Single swaps in a nanobody against a bacterial rhodanese-related sulfurtransferase

The target, a bacterial rhodanese-related sulfurtransferase, had the sequence: MLRERIKQMDLDFFAAGGPKIGLDAFLELWKKGEAILLDVRFEEEVELFKVGFGINIPLYKLPENLERLPKDKLIVTFCPEKVRATLAYSYLVSEGFENVKVLSASPSDIIAKVKPGFIKKLKEEKE

The starting nanobody, numbered sequentially along the chain, was: QVQLVESGGGLVQAGGSLRLSCTASGRTSGIYTMAWFRQAPGKERDRVSAIRWSDGSTWYHDSVKGRFTISRDNAKNTVYLQMNSLKPEDTAVYYCAALRYHPKYDGVLYYYWGQGTQVTVSS

Folding the sequences together gives this model.
Amino acid sequence: MLRERIKQMDLDFFAAGGPKIGLDAFLELWKKGEAILLDVRFEEEVELFKVGFGINIPLYKLPENLERLPKDKLIVTFCPEKVRATLAYSYLVSEGFENVKVLSASPSDIIAKVKPGFIKKLKEEKE
Amino acid sequence: QVQLVESGGGLVQAGGSLRLSCTASGRTSGIYTMAWFRQAPGKERDRVSAIRWSDGSTWYHDSVKGRFTISRDNAKNTVYLQMNSLKPEDTAVYYCAALRYHPKYDGVLYYYWGQGTQVTVSS
Repeated sequence: MLRERIKQMDLDFFAAGGPKIGLDAFLELWKKGEAILLDVRFEEEVELFKVGFGINIPLYKLPENLERLPKDKLIVTFCPEKVRATLAYSYLVSEGFENVKVLSASPSDIIAKVKPGFIKKLKEEKE
Repeated sequence: QVQLVESGGGLVQAGGSLRLSCTASGRTSGIYTMAWFRQAPGKERDRVSAIRWSDGSTWYHDSVKGRFTISRDNAKNTVYLQMNSLKPEDTAVYYCAALRYHPKYDGVLYYYWGQGTQVTVSS
């Protein structure tokens, strides 16, 4: 799985965005129930700042917690600087997850997007 | 839009067999994988088997290995699930699913779903 994925990572693959997905695209899919965020930060980081949109599984605990991940949705991995999220992406691909992306947004990008207007619209959609 | 039409569900005794069929129609270009999922009452939907559309490589959940066989007929855009040695634990609604490339977001995949077909295995 990972070996075959890497062989596909040519210039065309990266020119089309590679393993990354932007915040707006993620949010659109998440609103439809088609994607979740996998936050691979430590619990101590989440205690201070919760991101939401899915589930938190610290990277080092991911191998023992794969059953908690939906198999029918896009898994979007997240951490502040992408290193842990990229490792999580690679690991999930090696375990047979076909539909995985890395969020190309920082925590500050998420904060700027999740404002009262966004929250009100979510409540009105009730989905 | 891709449409999925399922058939073959029903009631069967333990140890029996069923064959599920799923035909894809409409916009079938861009299908990456065809899969069968199942959902028992009170459980989450889980993937049972999958077949890569391009090369026919297969995947099976450990709970069905050796009993279930997924296959395809490319000429008919049809995938089959042959279910042998059925157990009461296999009772669920079985969904055909097509994993295809998203029309808007490059490199993103998403599932289209059939309506589901009930499989009931009595002891």

All structures and binding outcomes described here were predicted by computation, and none came from an experiment.

In the first design, Tyr111→Asn in the binder's CDR3, the predicted interaction with the target was weakened. The tyrosine had rested against target Asp72, whereas the asparagine variant could not be placed reliably. The smaller amide may have offered too little packing surface.

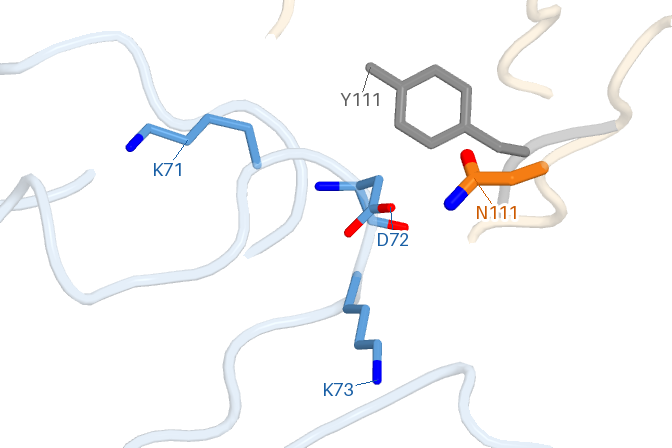
Tyr111→Asn overlaid on the parent's pose near target Lys71, Asp72 and Lys73, with the old side chain gray, the new one orange and target residues blue. Here and below, any dashes link polar atoms that lie close in one sampled model; the text counts only contacts that most of the models share.

For Tyr105→Trp, also in CDR3, the computed effect on binding was unfavorable. Tyrosine had lain against helical target residues Ala25, Glu28 and Leu29 and hydrogen-bonded to Glu28. Tryptophan, bulkier and lacking the hydroxyl, gave no dependable pose.

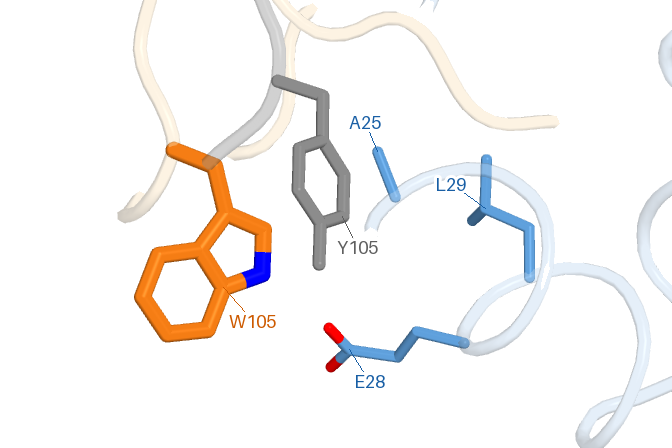
Tyr105→Trp overlaid on the parent's pose near target Ala25, Glu28 and Leu29.

The Thr33→Ser variant, altered in CDR1, was predicted to bind more strongly. Both residues hydrogen-bonded to Glu98 in a target loop, so the hydroxyl appeared sufficient without threonine's methyl group, although the contacts did not explain the gain. This design became the parent sequence.

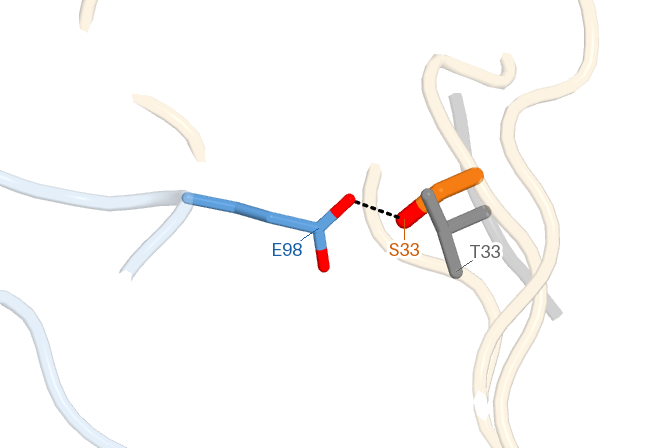
Thr33→Ser beside target Glu98.

With Leu109→Gln in CDR3, the modelled target was engaged far worse than by the parent sequence. Leucine had packed against target Asn99 and hydrogen-bonded to it through the backbone. The glutamine variant had no trustworthy placement, suggesting that a flexible polar side chain supported this arrangement poorly.

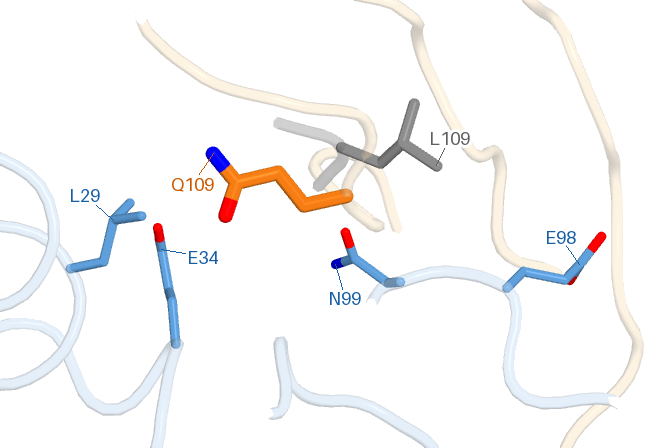
Leu109→Gln overlaid on the parent's pose near target Leu29, Glu34, Glu98 and Asn99.

Tyr105→Arg rendered the binder much less sticky toward the target in the prediction. In this parent, tyrosine covered target Ala25 and Glu28 and hydrogen-bonded to the latter. Arginine might in principle have paired with that glutamate, but no convincing complex emerged, hinting that the ring's fit mattered more than charge.

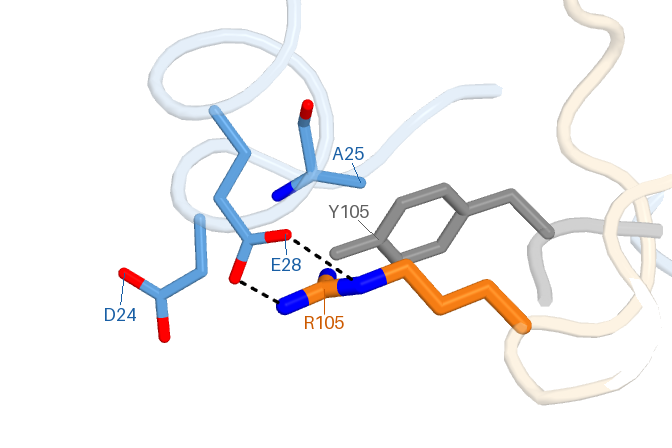
Tyr105→Arg near target Asp24, Ala25 and Glu28.

Tyr105→Trp was evaluated again, now alongside Ser33, and greatly hurt predicted binding. Tyrosine's contacts with target Ala25 and Glu28 gave way to an uncertain pose. Aromatic character alone therefore seemed insufficient at this helix.

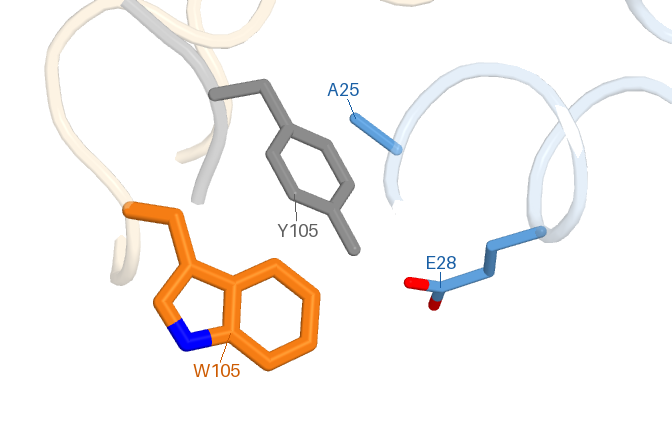
Tyr105→Trp overlaid on the Ser33 parent's pose near target Ala25 and Glu28.

In the Tyr110→Lys variant, the computed interaction was strengthened. This CDR3 tyrosine had only grazed target Asn99, whereas lysine lay against Glu34 in a target loop and formed a salt bridge with it. A long, positively charged side chain plausibly reached an acidic partner that the ring had left unused. The swap joined Ser33 in the parent sequence.

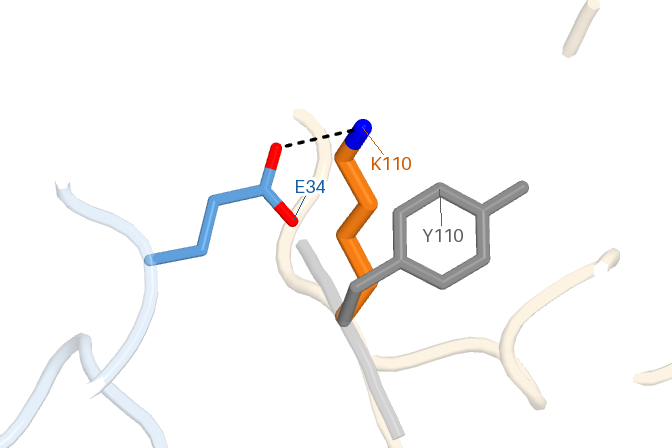
Tyr110→Lys beside target Glu34.

For Tyr32→Trp in CDR1, the predicted effect on binding was essentially null. Tyrosine had packed against target Glu98, while tryptophan merely brushed Arg5, Gln8 and Glu98. Binder Val108 gained contact with target Ile21, but binder Arg52 approached the like-charged target Arg5. Binder Lys104 and Tyr105 lost their polar links to target Glu28, and Leu109 its packing on target Asn99. The contacts did not explain why these losses cost so little, and the swap was not kept.

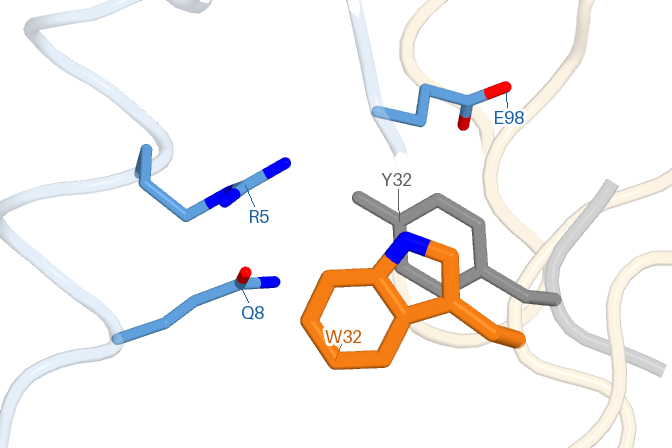
Tyr32→Trp near target Arg5, Gln8 and Glu98.

The Arg100→Ala variant, altered in CDR3, was expected to bind about as strongly as the parent sequence. Neither side chain touched the target consistently. Binder Leu99 and Val108 gained packing on target Asn99 and Ile21, respectively, while binder His102 and Tyr105 left target Leu29 and Leu109 lost its backbone hydrogen bond. These shifts may have offset one another, and Arg100 was retained.

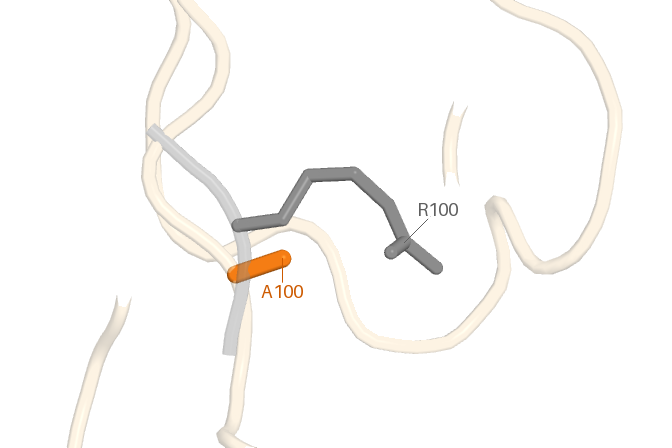
Arg100→Ala, with no target residue close enough to be drawn.

With Leu99→Asn in CDR3, the modelled target was engaged far better than by the parent sequence. Leucine had simply packed against target Glu98, whereas the new asparagine hydrogen-bonded to both Glu98 and the target's own Asn99. Binder Tyr111 also gained packing on target Asn99, though binder His102 left target Leu29. An amide, able to donate and accept hydrogen bonds, probably suited this polar loop better than a hydrocarbon. The parent sequence now carried Ser33, Asn99 and Lys110.

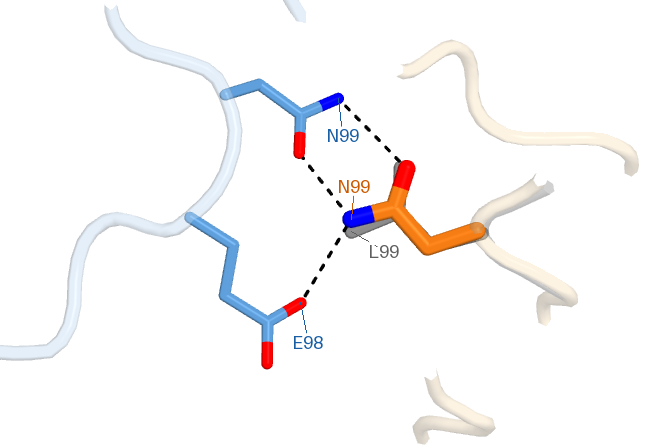
Leu99→Asn beside target Glu98 and Asn99.

Tyr32→Arg made the binder less sticky in the prediction. Arginine hydrogen-bonded to target Gln8 instead of packing against Glu98, and binder Val108 lost contact with target Lys101. Since tryptophan had been tolerated earlier, this position may have preferred an uncharged ring, particularly with target Arg5 nearby.

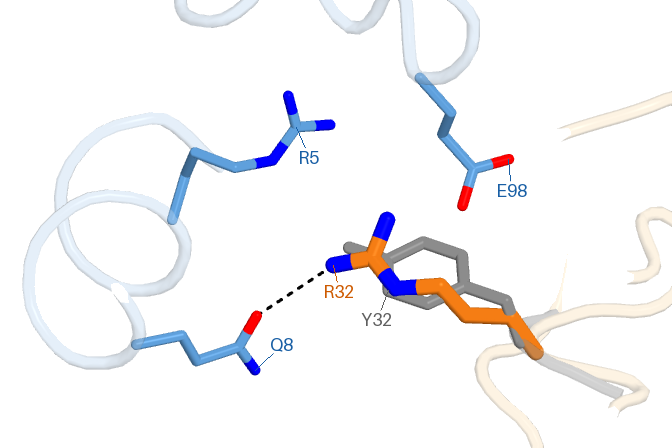
Tyr32→Arg near target Arg5, Gln8 and Glu98.

Binding was next computed for Gly107→Gln in CDR3, which hurt it severely. Glycine had made only glancing contact with target Lys101. Glutamine hydrogen-bonded to the backbone of target Lys20 and Gly22 and packed against Ile21, but the binder adopted a different pose. The original arrangement may have depended on glycine's small size or flexibility.

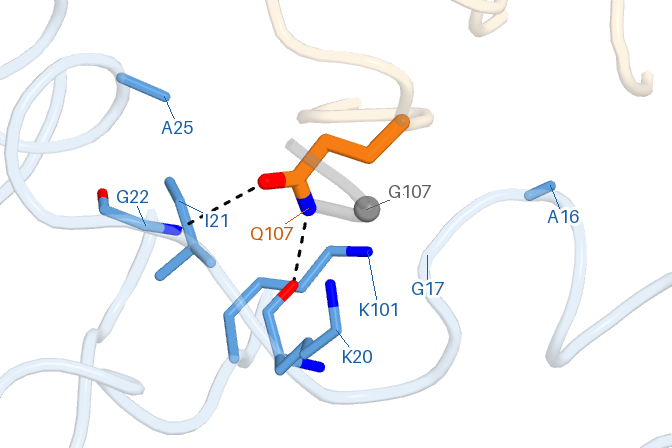
Gly107→Gln, with the parent overlaid on the new pose, near target Ala16, Gly17, Lys20, Ile21, Gly22, Ala25 and Lys101.

In the Gly107→Pro variant, the predicted interaction was greatly weakened. The faint contact with target Lys101 was replaced by no reliable pose at all. Proline adds bulk and restricts the backbone, so this result was also consistent with a need for glycine.

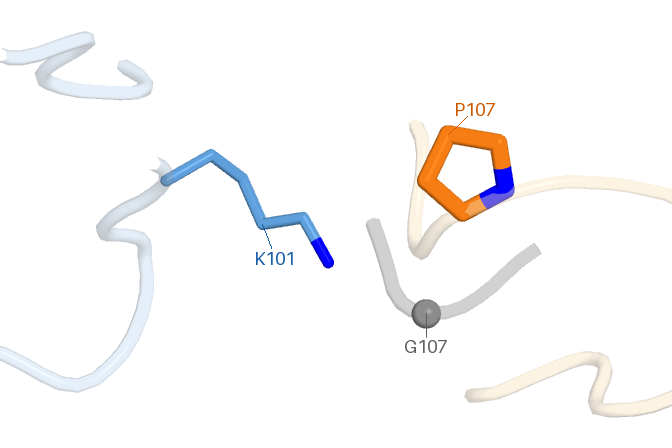
Gly107→Pro overlaid on the parent's pose near target Lys101.

For Leu109→Pro, the computed effect was strongly unfavorable. Leucine had packed against target Glu98 and made a backbone hydrogen bond to target Asn99. Proline, which has no backbone NH, lacked that bond and instead touched target Leu74, Asn99 and Lys101. Binder Val108 moved from target Lys101 to Ile21, while binder Tyr32 and Lys110 lost packing on target Glu98 and Glu34, respectively, suggesting a disturbance beyond the swapped residue.

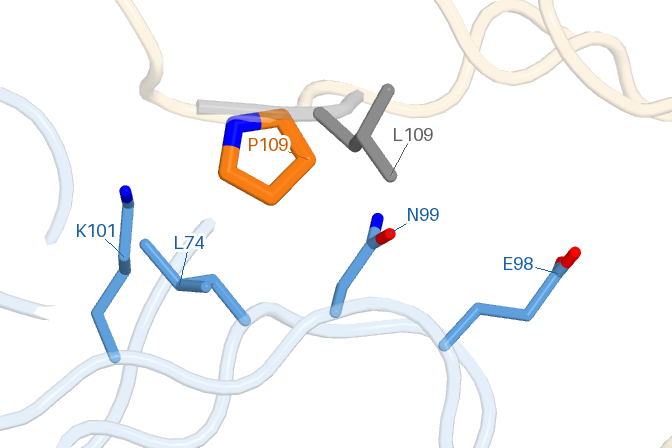
Leu109→Pro near target Leu74, Glu98, Asn99 and Lys101.

The Val108→Leu variant, altered in CDR3, was predicted to bind much less strongly. Valine had packed against Lys101 on a target strand, whereas leucine only skimmed target Arg5, Leu74, Glu98 and Asn99. Both side chains are hydrophobic, so valine's shorter, β-branched shape was probably what fitted.

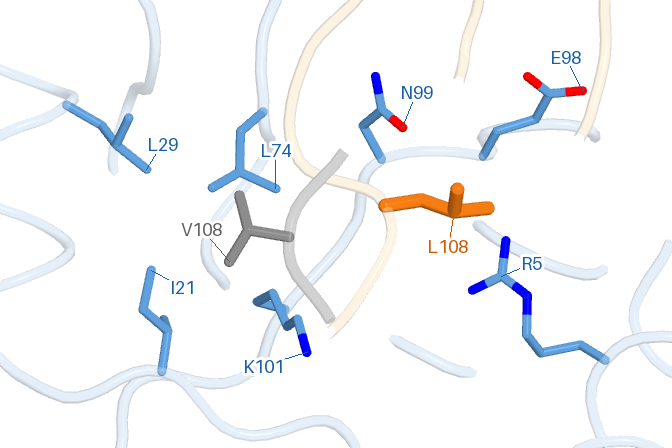
Val108→Leu among target Arg5, Ile21, Leu29, Leu74, Glu98, Asn99 and Lys101.

With Leu109→Phe in place, the modelled target was engaged worse than by the parent sequence. Phenylalanine packed against target Glu98 and Asn99 but lacked leucine's backbone hydrogen bond to the latter. Taken with glutamine and proline, this suggested that leucine's size and nonpolar character helped position the main chain for that bond.

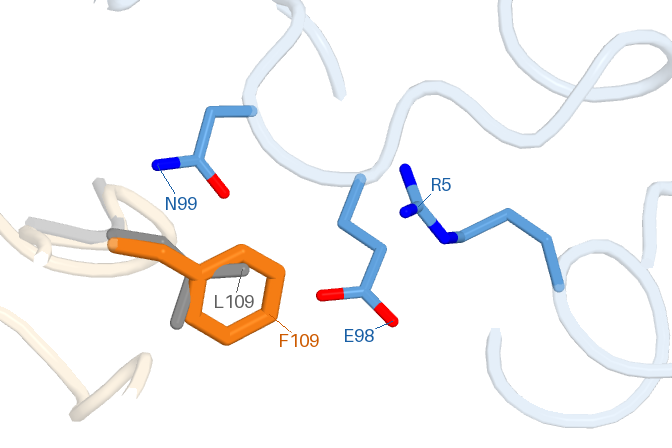
Leu109→Phe near target Arg5, Glu98 and Asn99.

Lys104→Tyr in CDR3 rendered the binder far less sticky in the prediction. Neither residue held a persistent target contact in this background, so the effect appeared indirect. Binder Arg45 lost its salt bridge to target Asp72, and binder Asn99 and Tyr111 both lost their hold on target Asn99. New packing by binder Arg47 on target Lys71 and Val108 on target Leu74, and a backbone hydrogen bond from binder Asp106 to target Lys101, apparently did not compensate.

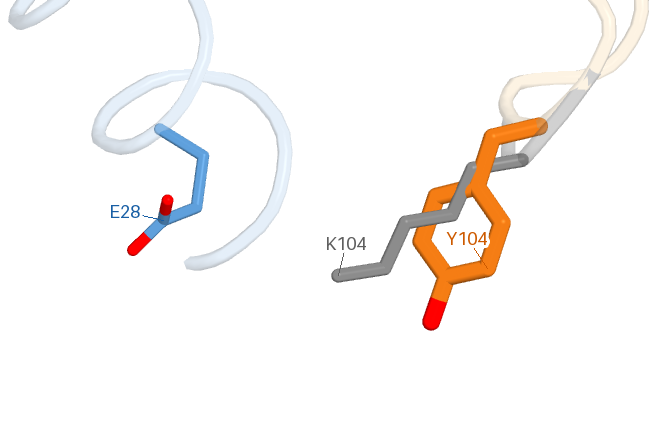
Lys104→Tyr near target Glu28.

Binding was evaluated for Asp106→Ala in CDR3, which hurt it in the model. Aspartate had lightly touched target Ala16 and Lys101, while alanine made a backbone hydrogen bond to Lys101. Binder Arg47 and Val108 again gained packing on target Lys71 and Leu74, and binder Asn99 and Tyr111 again let go of target Asn99. The recurrence suggested that those lost contacts were worth more than the ones gained.

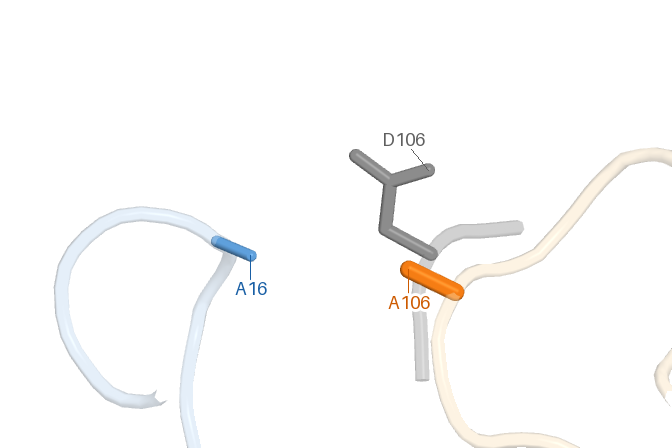
Asp106→Ala near target Ala16.

The best design overall combined Thr33→Ser, Tyr110→Lys and Leu99→Asn. It had a confidently modelled interface and was predicted to bind far better than the starting nanobody. Its sequence was: QVQLVESGGGLVQAGGSLRLSCTASGRTSGIYSMAWFRQAPGKERDRVSAIRWSDGSTWYHDSVKGRFTISRDNAKNTVYLQMNSLKPEDTAVYYCAANRYHPKYDGVLKYYWGQGTQVTVSS

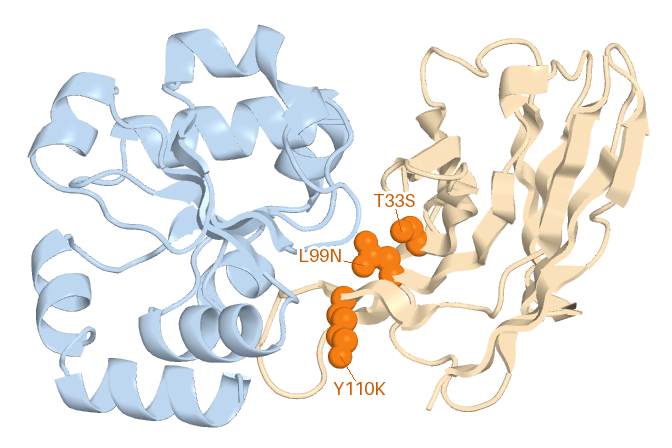
The final complex, with the target pale blue, the binder pale orange and side chains differing from the start as orange spheres.

The predictions favored a binder centered on the target's Glu98–Asn99 loop. Small polar side chains, serine at binder position 33 and asparagine at 99, supplied hydrogen bonds there, supported by an aromatic residue at 32 and by Leu109 with its backbone bond. Lysine at 110 paired with target Glu34. Tyr105 covered the target helix at Ala25 and Leu29, compact Val108 met target Lys101, and Tyr111 spanned target Asp72 and Asn99. In the binder's framework, where no swaps were tried, Phe37 and Trp113 packed against the target's Asp72 loop, Arg45 formed a salt bridge with Asp72, and Arg47 hydrogen-bonded to the backbone of target Gly96.

The predictions disfavored arginine at binder position 32, asparagine at 111, and every replacement tried for Tyr105, Val108 and Leu109. They also favored keeping Lys104, Asp106 and Gly107, which had little direct contact but may have shaped CDR3. New contacts elsewhere were generally a poor trade when they came at the expense of the pose or the hydrogen bonds to target Asn99.